Antibody side chains at the surface of a head-to-tail stopper

The target was the head-to-tail stopper from Archangiaceae: MSSIIAEDMRQTLYIAKSTGPDFRGTETYGPAGPAPCRCEPSGRMVRAADGRQVVAEFFILTTAKVTVDDIVWPPGEDHTKVGASRKPLKAAPIVDLETGQVDHYEVSL

The starting binder was an antibody Fv, numbered sequentially along each chain: VH: QVQLVQSGAEVKKPGASVKVSCKAFGYTFIDYIMHWVRQAPGQGLEWVGWINPDTGLTNYAQKFQGRVTMTRDTSISTAYMELSRLRSDDTAVYYCARQTYSGSGLDIWGQGTMVTVSS VL: DIQMTQSPSSVSASVGDRVTIACRASESVSKDLNWYQQRPGKAPQLLIYAASNLHSGVPSRFSGSGSGTDFTLTINSLQPEDFATYYCQQQYNAEPTFGGGTKLEIK

Predicted complex (target, then binder):
């Protein structure tokens, strides 16, 4: 599977997928896995998943599926430490109109 | 107890393709990224690419883009690397290697598969 | 593409010596730097991950340090089993790359 813009993704994003809350309601996560990405500083207002308007620090393109329930480490963050992770403010699939398949994901942190 | 077992040595002619397998034992195959790394005789290590066994997402070194295909069969916990249009400088030992849970480093390596390309 | 340069390319040392091996990245790799040991005829083995963390089962005579572009691997009190080739590897960007290796030989 190749993305239309995958060759521009020269950085690494680490992602730990949500595995749901435990009995106490605390969110749990799987292993941290790499994905190619392009990460740019942002300053744009985005509407977060909870409806708040927030200024995003980063705008990220990646070929890996990311949801707002996951945690991510932008390029250069210590992905061996959960405390260095960020929850995405927004994550959206971008569909390739010719194939009808997801081409990549846009993620705001 | 955790180990990666690779397919046997291959001898190929230039222009052919080779497909190397790597079977995982003793751990949950889909939880760990699988890398492929090669080493030409007397030379250093060269990264070829990785596959996410859960999603099938791949990432290849630019040098191999268009010639390498990495796949897996999760029902038998096996990863594959296929390299096409072989040439003599593809002669190397090809290793599969598992990435750690945290994502830092490759902690389990297969025994290596010698691929020899000669006319 | 991030190039990793190791120095020296080889070193001769005696059992009991202290050896330091350097790895330099062409641009910052933060702490995303790993070290591997490869004994002759064997697959590589992970020694150090994320610049300074010892992998499970690695003797405490091995240590790693550095951040950014300059990293070192130190072996205190060399043992006979330490004569091998050592590789650094960055995994900061989308194309992880290895250093050229440092061969450690018995004097």
């Amino acid at each position: 599977m190749s993305s239309i813009i995958a060759e521009d993704m020269r950085q690494t994003l680490y992602i730990a997928k949500s595995t749901g809350p435990d009995f106490r309601g605390t969110e749990t996560y799987g292993p941290a896995g790499p994905a190619p990405c392009r990460c740019e500083p942002s300053g744009r207002m985005v509407r977060a998943a909870d409806g708040r308007q927030v200024v995003a620090e980063f705008f990220i393109l990646t070929t890996a599926k990311v949801t707002v329930d996951d945690i991510v480490w932008p390029p250069g963050e210590d992905h061996t430490k959960v405390g260095a992770s960020r929850k995405p403010l927004k994550a959206a699939p971008i569909v390739d109109l010719e194939t009808g398949q997801v081409d990549h994901y846009e993620v705001s942190l | 107890q955790v180990q990666l077992v690779q397919s046997g040595a291959e001898v190929k002619k230039p222009g052919a393709s080779v497909k190397v397998s790597c079977k995982a034992f003793g751990y949950t195959f889909i939880d760990y990224i699988m890398h492929w790394v090669r080493q030409a005789p007397g030379q250093g290590l060269e990264w070829v690419g990785w596959i996410n066994p859960d999603t099938g997402l791949t990432n290849y070194a630019q040098k191999f883009q268009g010639r390498v295909t990495m796949t897996r069969d999760t029902s038998i916990s096996t990863a594959y690397m296929e390299l096409s249009r072989l040439r003599s400088d593809d002669t190397a030992v090809y290793y599969c290697a598992r990435q750690t849970y945290s994502g830092s480093g490759l902690d389990i390596w297969g025994q290596g598969t010698m691929v020899t390309v000669s006319s | 593409d991030i190039q990793m340069t190791q120095s020296p390319s080889s070193v001769s040392a005696s059992v009991g010596d202290r050896v330091t091996i350097a790895c330099r990245a062409s641009e910052s790799v933060s702490k995303d730097l790993n070290w591997y040991q490869q004994r002759p005829g064997k697959a590589p083995q992970l020694l150090i991950y994320a610049a300074s963390n010892l992998h499970s089962g690695v003797p405490s005579r091995f240590s790693g340090s550095g951040s950014g572009t300059d990293f070192t691997l130190t072996i205190n009190s060399l043992q006979p089993e330490d004569f091998a080739t050592y590789y650094c590897q960055q995994q900061y960007n989308a194309e992880p790359t290895f250093g050229g290796g440092t061969k450690l030989e018995i004097k």

The site joined two stretches of the target, R10 to Y14 and the proline-rich Y29 to P36, with loops around T63 and H79. The heavy chain covered most of the proline-rich stretch, while the light chain formed hydrogen bonds along R10 to Y14. Nothing was measured in a laboratory, and every structure and outcome was a computed prediction. Each design was compared with the template, meaning the best design up to that point.

The first design swapped G to N at heavy-chain position 103, in CDR-H3. Think of this swap as a large downgrade to predicted binding. The glycine had lain lightly against target Y14, A32 and H79, and with asparagine the antibody could not be placed reliably. Glycine has no side chain, so the likely problem was a lack of room.

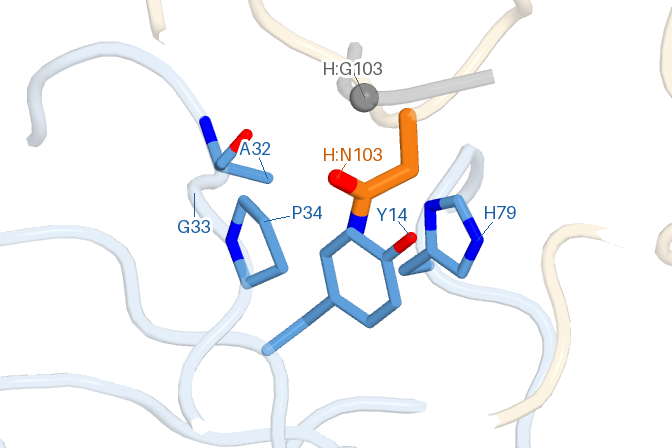
The G to N swap at heavy-chain 103 is overlaid on the template's pose near target Y14, A32 and H79, with the old residue gray, the new one orange and the target blue. Throughout, dashed lines are the polar contacts of just the one model drawn; the description keeps to bonds found in a majority of the models.

With A to H at light-chain position 94, in CDR-L3, modelled engagement of the target waned sharply. Alanine had rested against target R10 and P36 while its backbone hydrogen-bonded to R10 and T12. The histidine design had no dependable pose, perhaps because the ring kept that backbone from approaching.

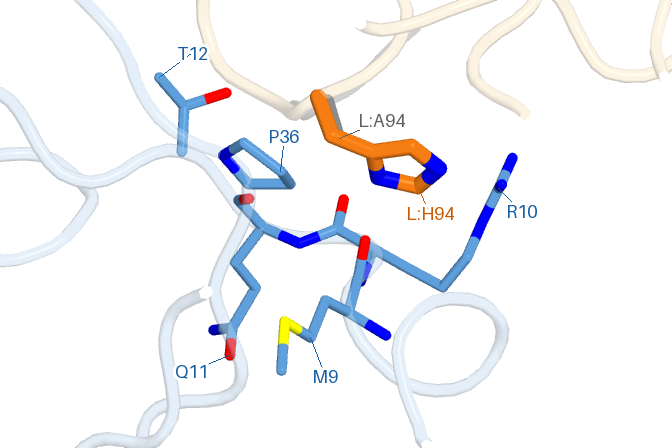
The A to H swap at light-chain 94 is overlaid on the template's pose beside target R10, T12 and P36.

The design with Y to R at light-chain position 92 was predicted to bind far worse than the template. This CDR-L3 tyrosine had covered target G76 and made a backbone hydrogen bond to T12, whereas arginine left the complex unresolved. A glycine exposes flat backbone, which probably suited an aromatic ring better than a flexible, charged chain.

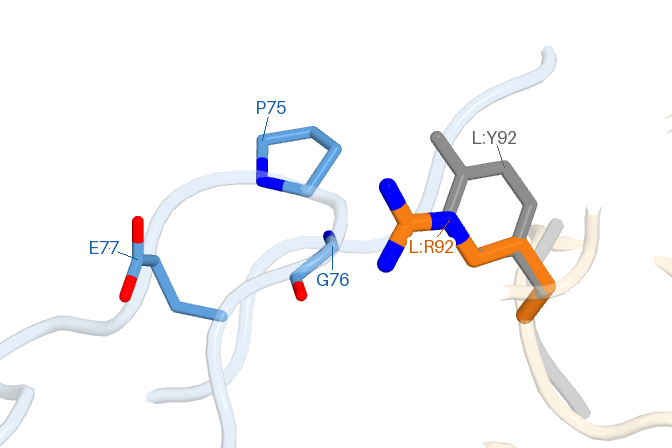
The Y to R swap at light-chain 92 is overlaid on the template's pose beside target P75, G76 and E77.

In the presence of D to E at light-chain position 32, in CDR-L1, computed binding appeared greatly enhanced. Aspartate had only grazed target H79, but glutamate lay against it and formed a hydrogen bond. The extra methylene apparently brought the same charge within reach of the histidine. Elsewhere, heavy-chain D31 and Y32 settled against target P31 and heavy-chain Y101 bonded to the backbone of target Y29, although light-chain A94 lost contact with target P36. This design became the template.

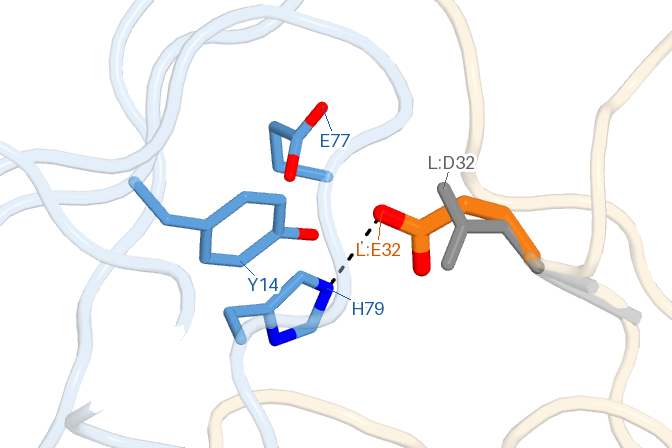
The D to E swap at light-chain 32 is shown with target Y14, E77 and H79.

For S to G at heavy-chain position 102, predicted affinity was severely compromised. The CDR-H3 serine had touched target T80 and made a backbone hydrogen bond to H79, while glycine merely brushed P31 and A32. The pose shifted, and the newly gained contacts with target P31 and Y29 disappeared. Glycine may have made the loop too flexible to hold its backbone in place.

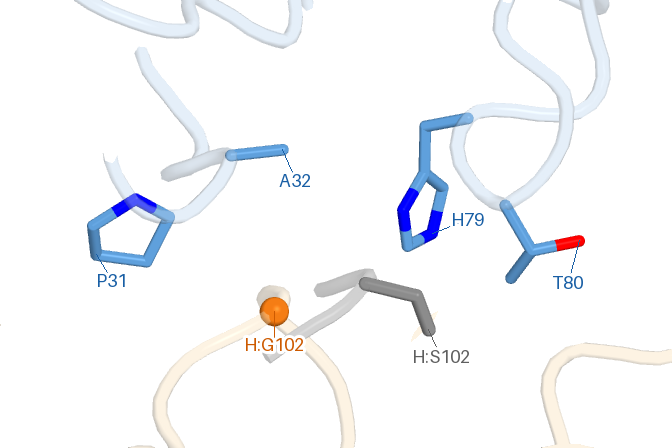
The S to G swap at heavy-chain 102 is shown with target P31, A32, H79 and T80.

Carrying Q to E at light-chain position 91, in CDR-L3, the modelled complex appeared much less stable than the template. Glutamine's hydrogen bond to target Y14 gave way to faint contacts with T12, Y14 and H79. Light-chain E32 also stopped packing against target H79, though light-chain A94 regained target P36. Glutamate has nearly the same shape, so the lost amide donor or the added charge was the probable cause.

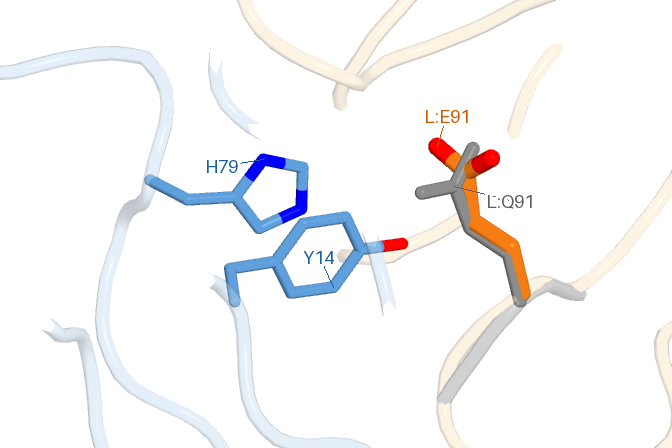
The Q to E swap at light-chain 91 is shown with target Y14 and H79.

Swapping Y to T at heavy-chain position 101 amounted to a major downgrade in predicted binding. This CDR-H3 tyrosine had lain across target G30 and P31 and hydrogen-bonded to the backbone at Y29 and A32. No trustworthy pose emerged with threonine, which presumably lacked both the broad surface and the reach.

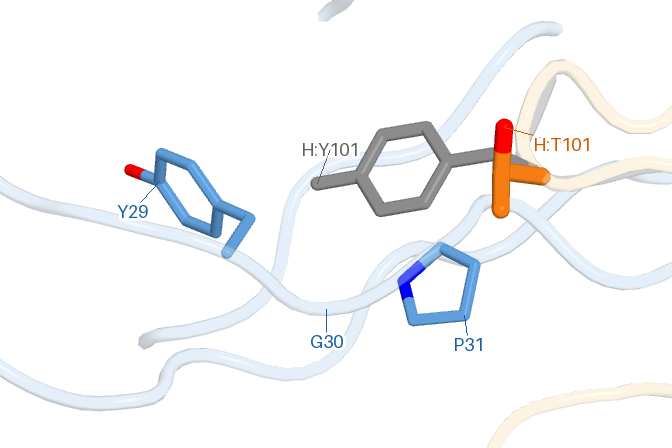
The Y to T swap at heavy-chain 101 is shown with target Y29, G30 and P31.

After N to S at heavy-chain position 59, in CDR-H2, computed engagement fell steeply. Asparagine had leaned on target P36, but serine kept no consistent contact, and heavy-chain Y32 came away from target P31. Both side chains are polar, which suggested that length mattered here.

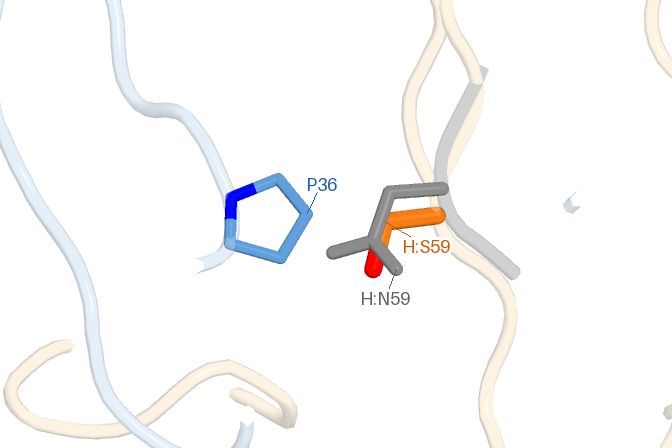
The N to S swap at heavy-chain 59 is shown with target P36.

According to the prediction, the design with L to I at heavy-chain position 57 bound far worse than the template. The CDR-H2 leucine had spanned target T63 and A64, while isoleucine met only A64. The two are isomers, so moving the branch nearer the backbone seemed enough to spoil the fit.

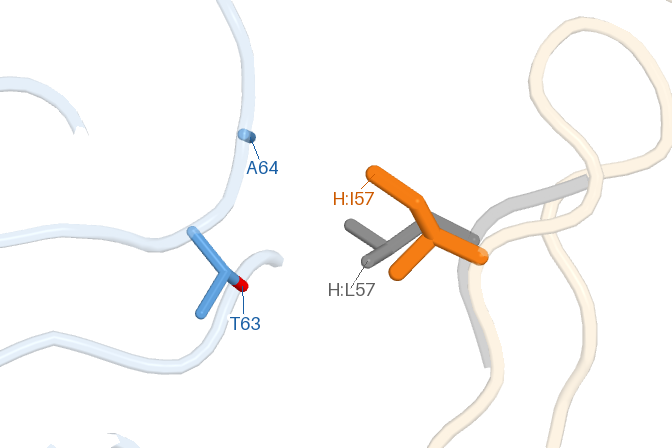
The L to I swap at heavy-chain 57 is shown with target T63 and A64.

With W to F at heavy-chain position 50, also in CDR-H2, modelled binding appeared greatly diminished. Tryptophan had stretched over target P34, A35 and P36, and phenylalanine yielded no convincing complex. Prolines stack well on aromatic faces, and a single ring was probably too small to cover this run.

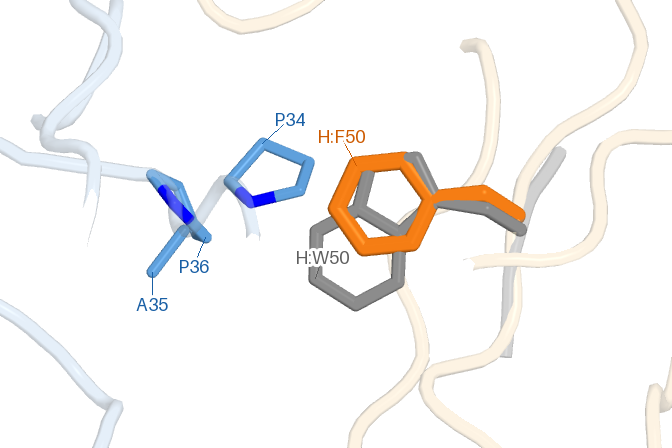
The W to F swap at heavy-chain 50 is shown with target P34, A35 and P36.

For Y to Q at light-chain position 49, a framework site, expected affinity was compromised. Tyrosine had pressed against target T80, whereas glutamine found no lasting partner. Heavy-chain Y32 lost target P31, and heavy-chain Y101 lost target Y29 and G30. A new hydrogen bond from heavy-chain Q99 to target Y14 and renewed contact between light-chain A94 and target P36 did not compensate. The ring may have helped to seat the neighboring heavy-chain loops.

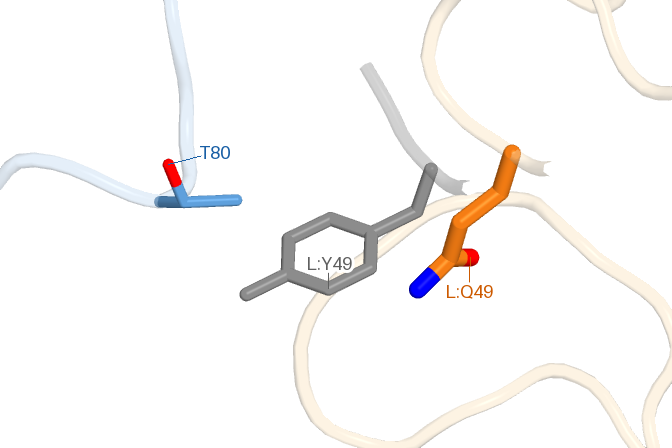
The Y to Q swap at light-chain 49 is shown with target T80.

Carrying I to T at heavy-chain position 33, in CDR-H1, the predicted complex appeared more stable than the template. Isoleucine and the smaller, more polar threonine both sat against target P34, so the contacts did not explain the gain. This design, which retained light-chain E32, became the template.

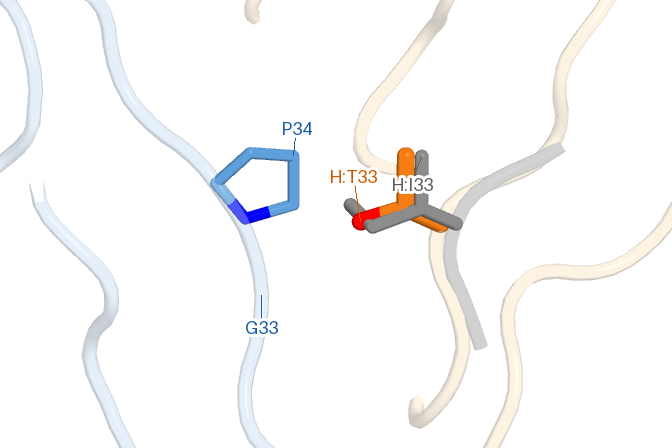
The I to T swap at heavy-chain 33 is shown with target G33 and P34.

Think of the next swap, T to Y at heavy-chain position 100, as a steep downgrade to computed binding. Threonine had only skimmed target A32, yet tyrosine left the antibody's placement uncertain. The bulky ring may have distorted CDR-H3, whose next residues made close contacts with the target.

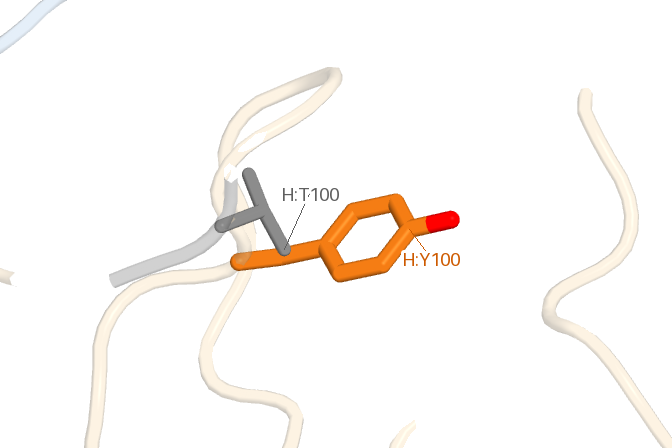
The T to Y swap at heavy-chain 100 is shown with no target residue near enough to draw.

With A to Y at light-chain position 94, predicted engagement dropped sharply. Alanine had touched target R10 and held backbone hydrogen bonds to R10 and T12, but tyrosine gave no reliable arrangement. Together with the histidine design, this pointed to a space too tight for a ring.

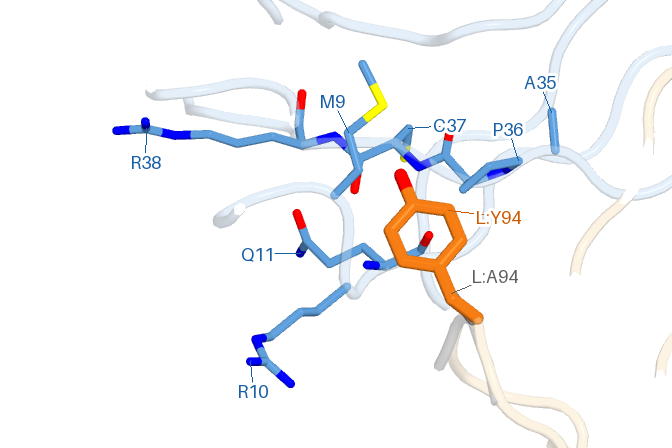
The A to Y swap at light-chain 94 is overlaid on the template's pose near target R10, Q11 and P36.

The design with Q to F at light-chain position 91 was computed to bind much worse than the template. Glutamine had hydrogen-bonded to target Y14, which phenylalanine's side chain cannot do, and no clear pose was found. Since both an acid and a nonpolar ring had fared poorly, the position seemed to prefer a neutral amide.

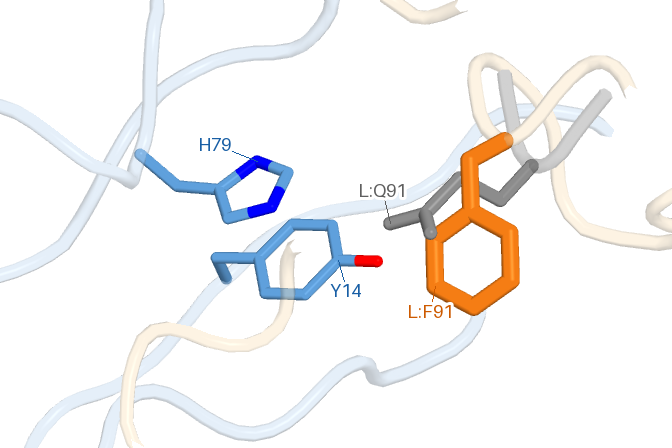
The Q to F swap at light-chain 91 is shown with target Y14 and H79.

The best design combined D to E at light-chain position 32 with I to T at heavy-chain position 33. Its interface was modelled with confidence, and it was predicted to bind far better than the start: VH: QVQLVQSGAEVKKPGASVKVSCKAFGYTFIDYTMHWVRQAPGQGLEWVGWINPDTGLTNYAQKFQGRVTMTRDTSISTAYMELSRLRSDDTAVYYCARQTYSGSGLDIWGQGTMVTVSS VL: DIQMTQSPSSVSASVGDRVTIACRASESVSKELNWYQQRPGKAPQLLIYAASNLHSGVPSRFSGSGSGTDFTLTINSLQPEDFATYYCQQQYNAEPTFGGGTKLEIK

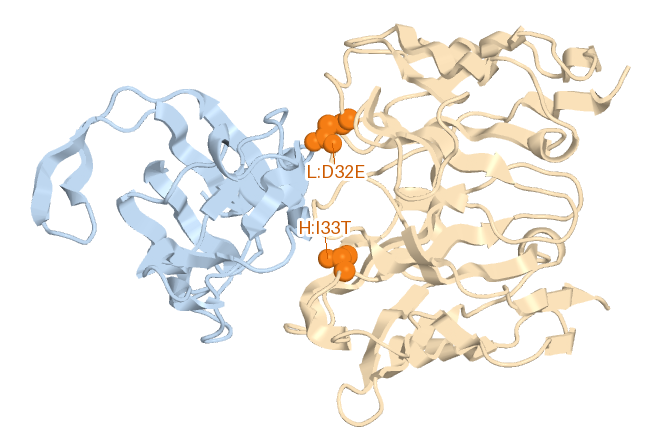
The whole final complex is shown with the target pale blue, the binder pale orange, and light-chain E32 and heavy-chain T33 as orange spheres.

Along the target's proline-rich stretch, the predictions favored large aromatics at heavy-chain W50 and Y101, supported by threonine at heavy-chain 33 and asparagine at heavy-chain 59. Target T63 and A64 were better matched by leucine than isoleucine at heavy-chain 57. Around target H79 and T80, the preferred partners were the longer acid at light-chain 32, serine at heavy-chain 102 and tyrosine at light-chain 49. Target Y14 suited the amide of light-chain Q91, and target G76 the ring of light-chain Y92.

The predictions disfavored added bulk at light-chain 94 and heavy-chain 100 and 103, new charges at light-chain 91 and 92, and glycine at heavy-chain 102. Overall, they favored small residues where the backbones came close, broad rings over prolines and glycines, and polar side chains long enough to reach their partners.